Engineer: The target is a bacterial protein, capsular polysaccharide assembling protein CapF C-terminal domain-containing protein.

Target sequence: MELNLPDDSTIYRRIERDSDKRGSIVSIVDHPIQNVSLIESNPGSHRSNHYHHKDFHFMYVLEGEIDYFFKPLDSENVSYFKVKQGETILSPPKEIHSCYFPVSTLLIVSSGFPRDQKTYEADTQRVEFINDSNVKDMIRKYGFN

Starting minibinder: DKEKEIQEARINILFNNAKDDIAEGSPNQAEQNAALLERRLARVRKKAAEEGMTPLTEFLEKFLVESISYLKEAIRELREAQAQ

This is the structural model for those sequences.
């Protein structure tokens, strides 16, 4: 069921499936998942700074935005996306990634695995990547314009 | 054929993201999406070098080269228009 996951972090944009007089339907995740969480992050906060051995996360931005950084396990080649409201970023397995929240941000996070502490800790490797000491420089270097 | 469809879908996501970035006037983000296509091309070429060229890797290389070439030209045109 993981056959269609990209190898790199990938933005999935809102794709309106049906639109009529009643409104519209937008698909967020069409991939098999076992958990959906609502995650609220305060301005200036950091999350992730890790990679997963097997799990993957689709992070839909309901409100706010993410300064999203990622790199391969075997490279220092950093990539960056500004993930905007209404977009979803996929964090695939075995990729180092970090999230910085410049404003109050509300995410709907769909995970392949259950999010109990035992499962999560067994699959997660922490990595020093983006923190308060380097985030401004990294945004300046890779920032969206 | 199923593997071809999977790889095509992965390439098309990145290609369409870059086209959307271009339509929005965002050349830096378009370049980031195009760079992911270049990373994928490098993986295809590495596999071909290690295991030999197959009809699938030949197709993927051509598809990726054409997609990247289109995006680079479109991004260049966007930057030029924005400079005016």
């Amino acid at each position: 069921m993981e056959l269609n996951l990209p190898d790199d972090s990938t933005i999935y944009r809102r794709i309106e499936r049906d639109s009529d007089k009643r409104g519209s339907i937008v698909s967020i995740v069409d991939h098999p998942i076992q958990n959906v969480s609502l995650i609220e992050s305060n301005p200036g906060s950091h999350r992730s700074n890790h990679y997963h051995h097997k799990d993957f996360h689709f992070m839909y931005v309901l409100e706010g935005e993410i300064d999203y950084f990622f790199k391969p396990l075997d490279s220092e080649n950093v990539s960056y996306f500004k993930v905007k409201q209404g977009e979803t970023i996929l964090s695939p397995p075995k990729e180092i990634h970090s999230c910085y929240f410049p404003v109050s941000t509300l995410l709907i996070v769909s995970s392949g695995f259950p999010r109990d502490q035992k499962t999560y800790e067994a699959d997660t490797q922490r990595v020093e990547f983006i923190n308060d000491s380097n985030v401004k420089d990294m945004i300046r270097k890779y920032g969206f314009n | 054929d199923k593997e071809k469809e999977i790889q095509e879908a992965r390439i098309n996501i990145l290609f369409n993201n870059a086209k959307d970035d271009i339509a929005e006037g965002s050349p830096n983000q378009a370049e980031q999406n195009a760079a992911l296509l270049e990373r994928r091309l490098a993986r295809v070429r590495k596999k071909a070098a290690e295991e030999g060229m197959t009809p699938l890797t030949e197709f993927l290389e051509k598809f990726l080269v054409e997609s990247i070439s289109y995006l680079k030209e479109a991004i260049r045109e966007l930057r030029e228009a924005q400079a005016q």

Analyst: All structures and binding outcomes here are computed predictions, not measurements.

Engineer: The first step is N28H, where the binder's second helix grazes target N145. What happens?

Analyst: The prediction is essentially unchanged. Histidine rests against target F144 without evident benefit, so the starting design remains the parent sequence.

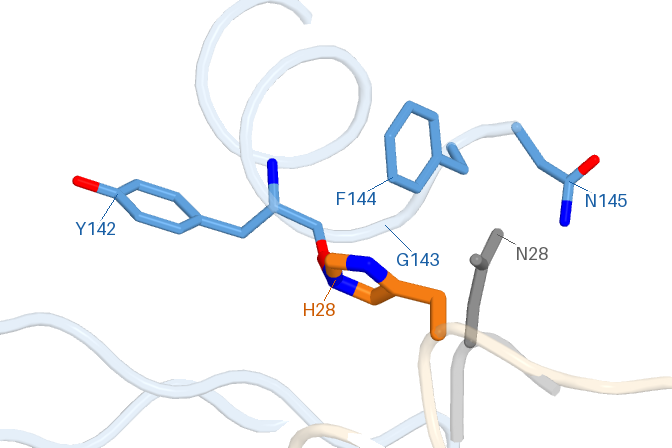
N28H beside target Y142, G143, F144 and N145, with the old side chain gray, the new one orange and target residues blue. Throughout, dashed lines are the polar contacts of just the one model drawn; the text goes by what most predictions agree on, which may be fewer bonds.

Engineer: What about N17D/D20N/Q29R? In helix 1, N17 hydrogen-bonds to target R13 and the I11 backbone, and D20 brushes that arginine. In helix 2, Q29 lies against target F81.

Analyst: It underperforms badly in silico, with no reliable bound structure. Losing the hydrogen-bond donor of N17's amide may matter, but the three mutations can't be separated.

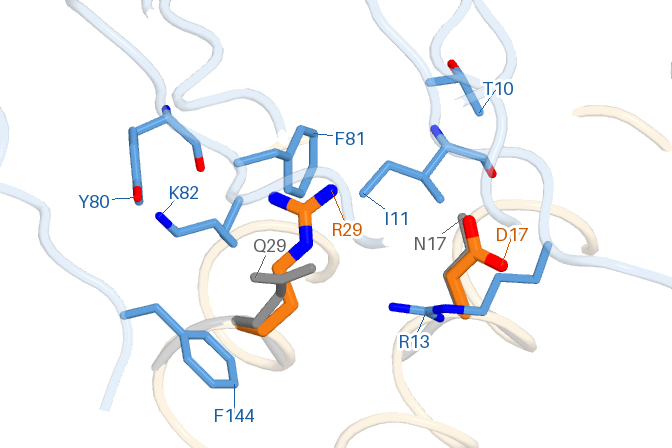
Q29R and N17D with target I11, R13, F81 and K82.

Engineer: Binder L36, in helix 2, sits against target D8, F70 and F81. How does L36K fare?

Analyst: It comes out far behind in the prediction, and its placement is uncertain. Lysine could in principle pair with target D8, but burying a charge beside two aromatic rings probably costs more.

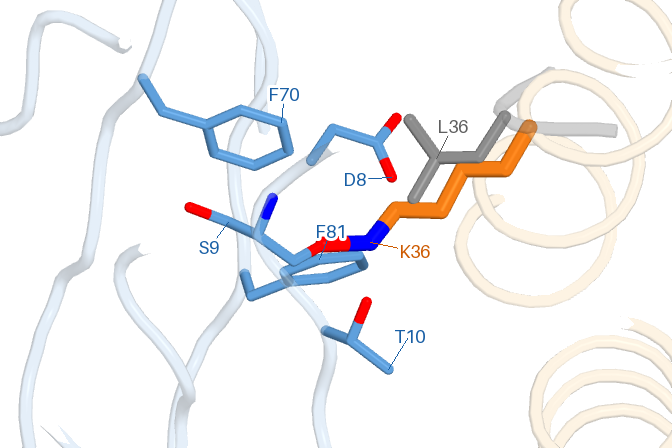
L36K with target D8, F70 and F81.

Engineer: And N28Y/Q32L/N33L? Binder N28 skims target N145, while Q32 and N33 both meet target F81.

Analyst: The predicted effect is strongly negative, with no dependable complex to explain it. Adding hydrophobic side chains near that ring is apparently no guarantee of a fit.

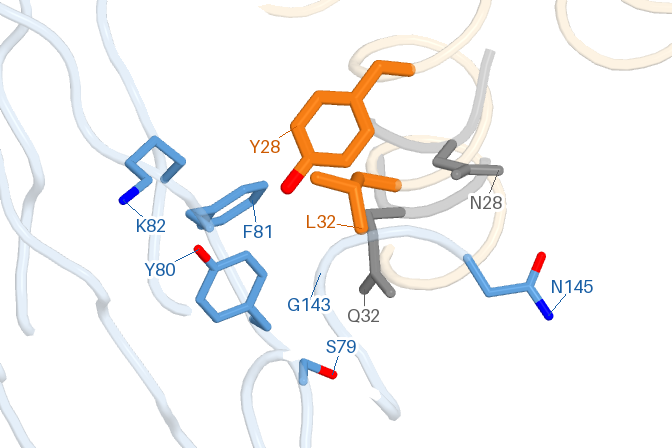
Q32L and N28Y with target Y80, F81 and N145.

Engineer: Suppose N28H/L36K changes both the light contact with target N145 and the leucine against target F70 and F81.

Analyst: That is expected to hurt greatly, and no clear binding mode emerges. Since N28H alone is neutral and L36K alone is damaging, the lysine is the likely cause.

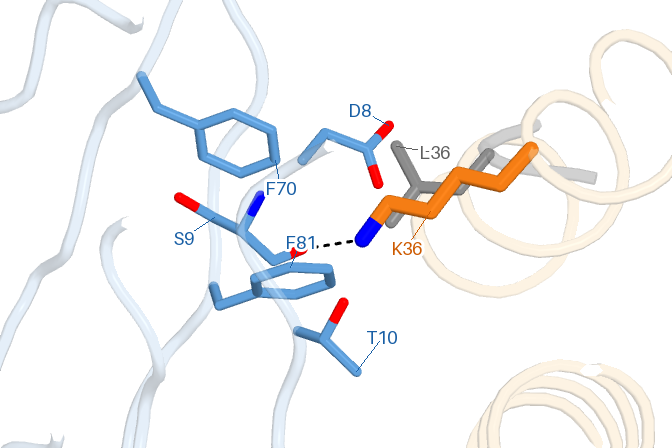
L36K among target D8, S9, T10, F70 and F81.

Engineer: What does N17H do, replacing the amide that bonds to target I11 and R13?

Analyst: It falls far behind the parent sequence in the prediction and can't be placed reliably. Histidine can form hydrogen bonds too, but its ring probably can't match asparagine's geometry against the target backbone.

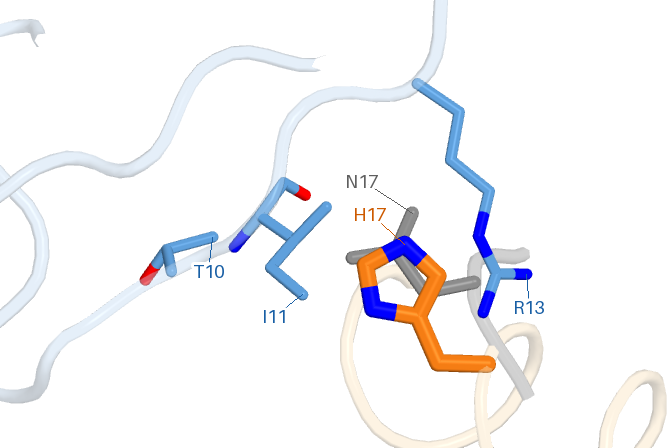
N17H with target T10, I11 and R13.

Engineer: Binder D21, in helix 1, forms a salt bridge with target R13. What about D21Q?

Analyst: It ties in silico and isn't kept. Glutamine hardly reaches the arginine, but binder D20 and E24 gain salt bridges to it, which may compensate.

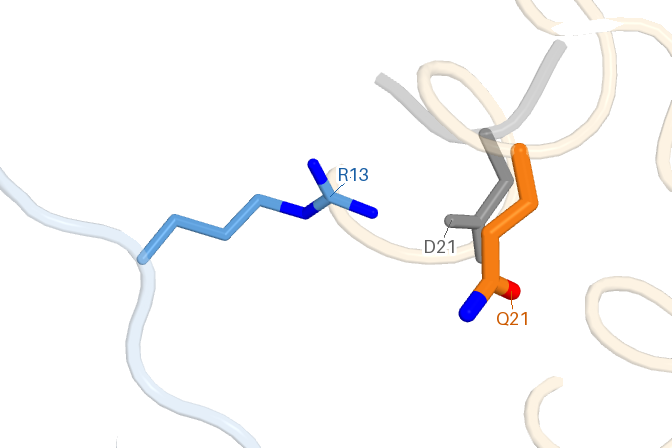
D21Q with target R13.

Engineer: And L36A, at the leucine facing target D8, F70 and F81?

Analyst: The predicted effect is negative, and the bound arrangement is uncertain. A methyl group probably leaves those rings poorly covered, though it costs less than lysine does.

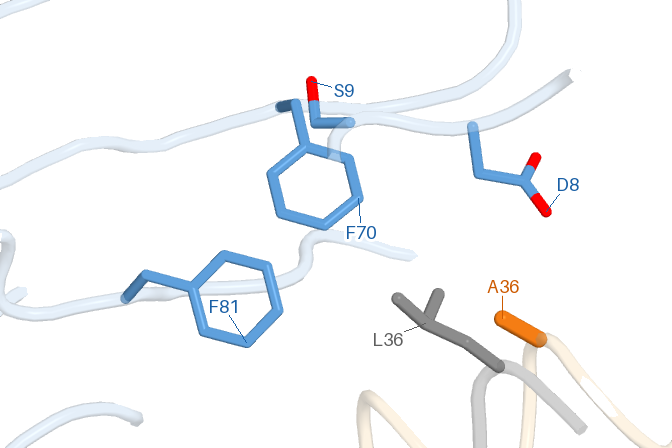
L36A with target D8, S9, F70 and F81.

Engineer: Next is L14S/R43Y. Binder L14 lightly touches target T10, and R43, in helix 2, pairs with target D8.

Analyst: The two designs are level in the prediction, so the parent sequence stays. Neither new residue holds a steady contact. Binder I13 gains packing with target T10, and binder R39 a salt bridge to target E95, possibly offsetting the loss.

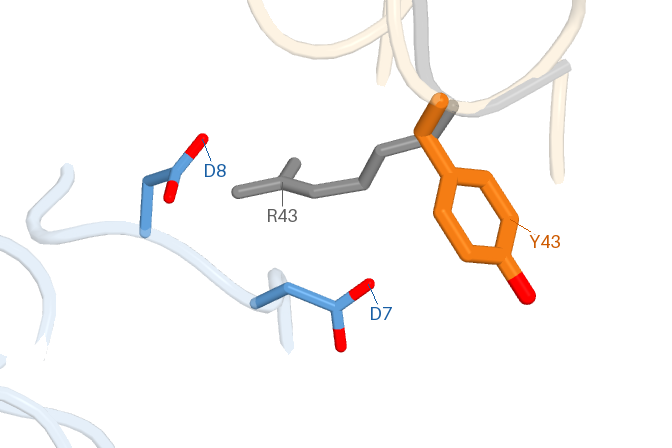
R43Y with target D7 and D8.

Engineer: How about I13R/Q32N? Binder I13, in helix 1, leans on target Y12, and Q32 on target F81.

Analyst: It outperforms in silico and becomes the parent sequence. Binder R13 spans target T10 and Y12, while N32 keeps the ring contact and hydrogen-bonds to the target's Y80 backbone. Binder R10 also gains a salt bridge to target D7. Broader coverage of the target's strands may help, but neither mutation can take sole credit.

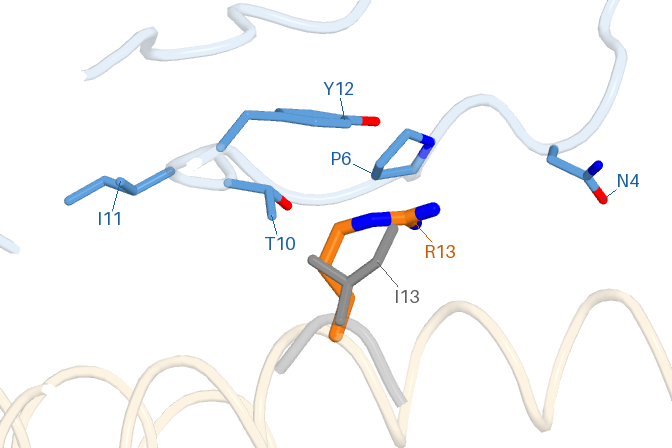
I13R with target T10, I11 and Y12.

Engineer: From there, consider I6E/R13L. Binder I6 now only grazes target N4, and binder R13 covers target T10 and Y12.

Analyst: The predicted effect is neutral, and neither is retained. E6 hydrogen-bonds to target N4, and L13 covers the same pair as arginine, while binder R10 loses its bridge to target D7. Packing may therefore matter more than charge at binder position 13.

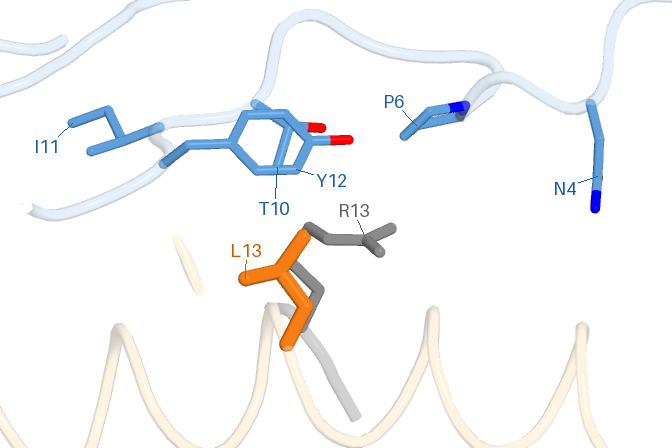
R13L with target T10, I11 and Y12.

Engineer: What of N17G/P27N? Binder N17 bonds to the target's I11 backbone, while P27, in helix 2, has no lasting contact.

Analyst: It underperforms severely in silico, leaving no trustworthy complex. Glycine removes the amide and may loosen helix 1, although replacing the proline could also disturb the fold.

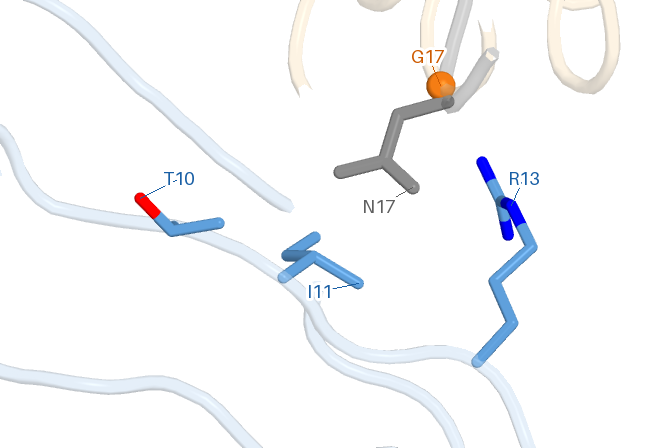
N17G with target T10, I11 and R13.

Engineer: Binder R10, in helix 1, bonds to the target's L5 backbone, touches its P6 and pairs with its D7. What does R10Y do?

Analyst: It comes out ahead in the prediction and is carried forward. Tyrosine hydrogen-bonds to the backbone of target N4 and L5, and lies against both and P6. A flat ring with a hydroxyl plausibly suits this loop. Binder R43 gains a salt bridge to target D7, while binder R40 loses its bridges to target D7 and D8.

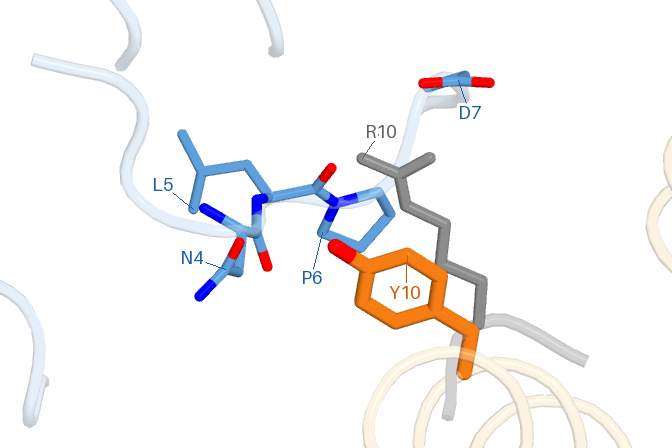
R10Y with target N4, L5, P6 and D7.

Engineer: And I6V/N17D/R43K? Binder I6 touches target N4, N17 bonds to target I11 and R13, and R43 bridges target D7 and D8.

Analyst: Together they are expected to hurt substantially. V6 touches target N4 through P6, K43 keeps only the D8 bridge, and D17 trades its hydrogen bonds for a salt bridge with target R13. Binder Y10 also loses its backbone bonds. Aspartate's inability to donate to the target backbone is a plausible cause, though not isolated here.

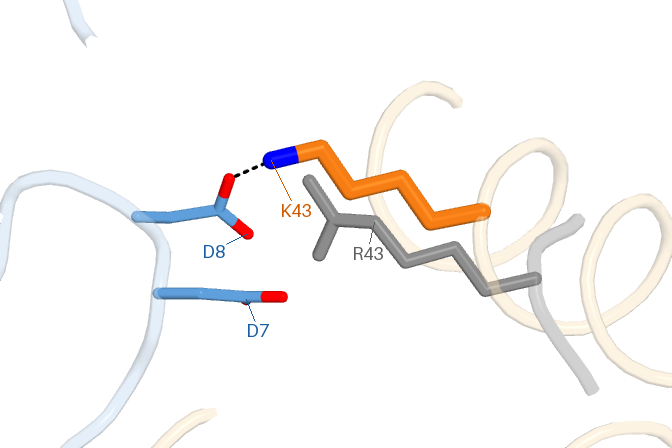
R43K with target D7 and D8.

Engineer: The next step is D20E/N32Q/R40Q. Binder D20 brushes target R13, N32 contacts target Y80 and F81, and R40, in helix 2, skims target P6 and D7.

Analyst: The predicted effect is positive, making this the parent sequence. E20 settles against target R13, Q40 hydrogen-bonds to target D7, and Q32 keeps F81 but gives up the Y80 bond. Binder E24 gains a bridge to target R13, while Y10 loses its backbone bonds and reaches target T10. Glutamate's extra reach and the new D7 bond may contribute, but their shares are unknown.

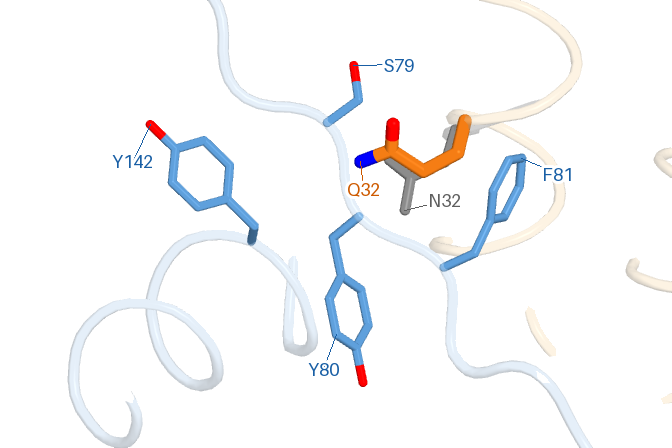
N32Q with target S79, Y80, F81 and Y142.

Engineer: What about E20I/E24K/Q32M? Binder E20 touches target R13, E24 pairs with target R13 and K84, and Q32 meets target F81.

Analyst: It lands far behind in the prediction, with no convincing placement. Removing two acids and adding lysine beside a positive patch probably spoils the charge match, though methionine could contribute.

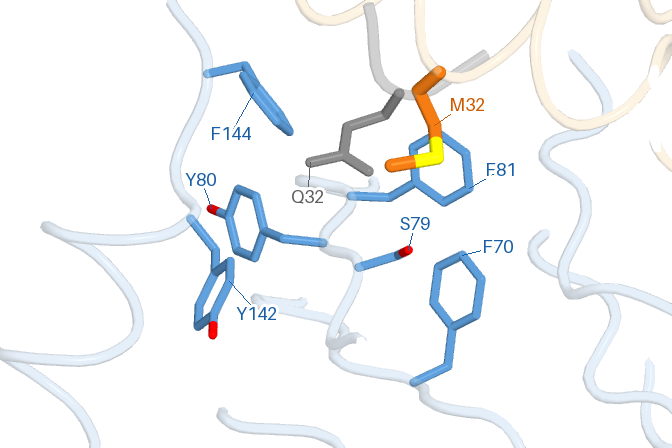
Q32M with target F70, Y80, F81 and F144.

Engineer: And R13I/Q29D? Binder R13 covers target T10 and Y12. Q29 touches target F81 and K82, bonding to the latter's backbone.

Analyst: This pair underperforms in silico. I13 retains only target Y12, and D29 hydrogen-bonds to target N145 instead. That loop contact seems a poor exchange for the lost strand contacts.

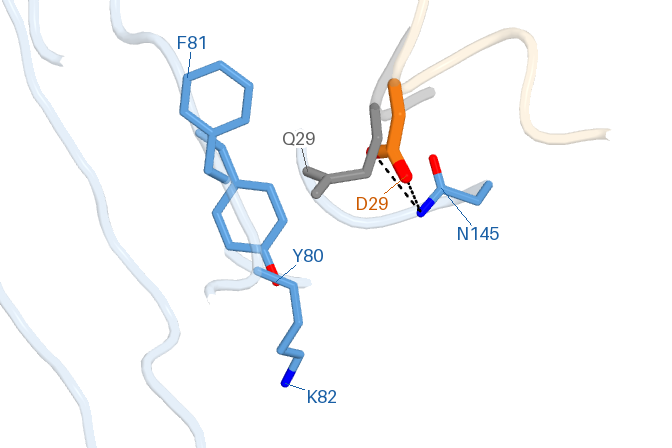
Q29D with target Y80, F81, K82 and N145.

Engineer: How does R13H/R43A fare, changing the binder arginines that cover target T10 and Y12 and bridge target D7 and D8?

Analyst: The predicted effect is large and negative. H13 keeps both contacts and adds hydrogen bonds to target T10 and the I11 backbone, while A43 loses touch. The missing salt bridges may matter, but L14S/R43Y is tolerated in the starting design, so contacts don't fully explain this.

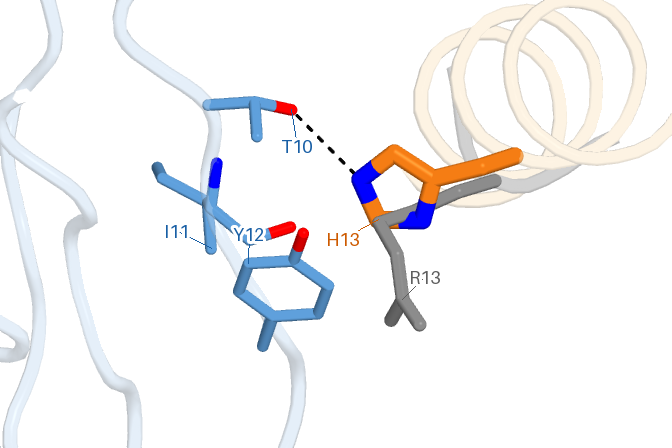
R13H with target T10, I11 and Y12.

Engineer: What about R13I/D21L? Binder R13 rests on target T10 and Y12, and D21 pairs with the target's own R13.

Analyst: It comes out behind in the prediction. I13 holds only target Y12, L21 makes no stable contact, and binder Q29 and Q32 lose target F81. Either mutation might shift how the helices sit.

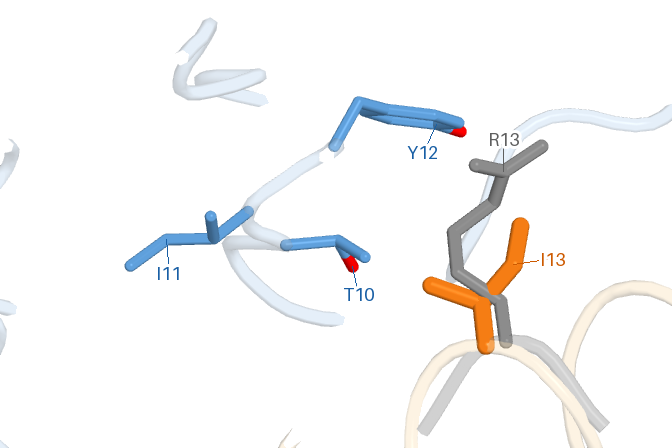
R13I with target T10, I11 and Y12.

Engineer: Which design ranks highest overall?

Analyst: The one carrying R10Y/I13R/D20E/R40Q, with Q32 restored. It far outperforms the start in silico, and its interface is predicted with confidence.

Its sequence: DKEKEIQEAYINRLFNNAKEDIAEGSPNQAEQNAALLERQLARVRKKAAEEGMTPLTEFLEKFLVESISYLKEAIRELREAQAQ

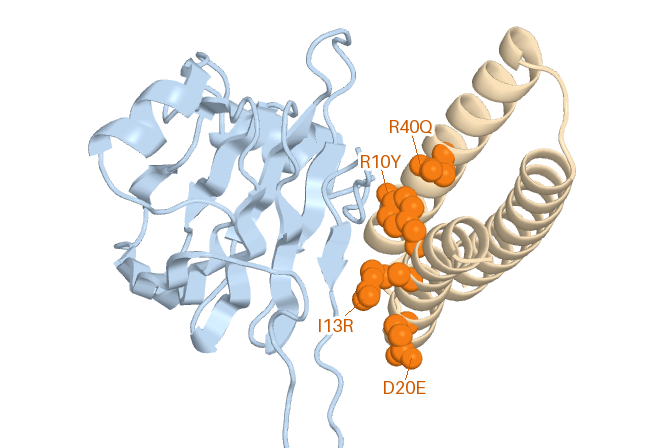
The final complex, with the target pale blue, the binder pale orange and side chains differing from the start as orange spheres.

Engineer: What does this target want from a binder?

Analyst: The predictions most clearly favor asparagine at binder position 17, bonding to the target's I11 backbone, and leucine at 36, against target F70 and F81. They also prefer tyrosine at 10 beside target P6.

Combined mutations give less certain support for a residue at binder position 13 that spans target T10 and Y12, acids at 20, 21 and 24 facing target R13 and K84, and amides at 29, 32 and 33 around target F81. Binder R39, Q40 and R43 complement the target's acidic D7 and D8.

The predictions disfavor replacing binder N17, putting alanine or lysine at 36, and probably stripping several acids from helix 1. Extra hydrogen bonds alone don't ensure stronger predicted binding.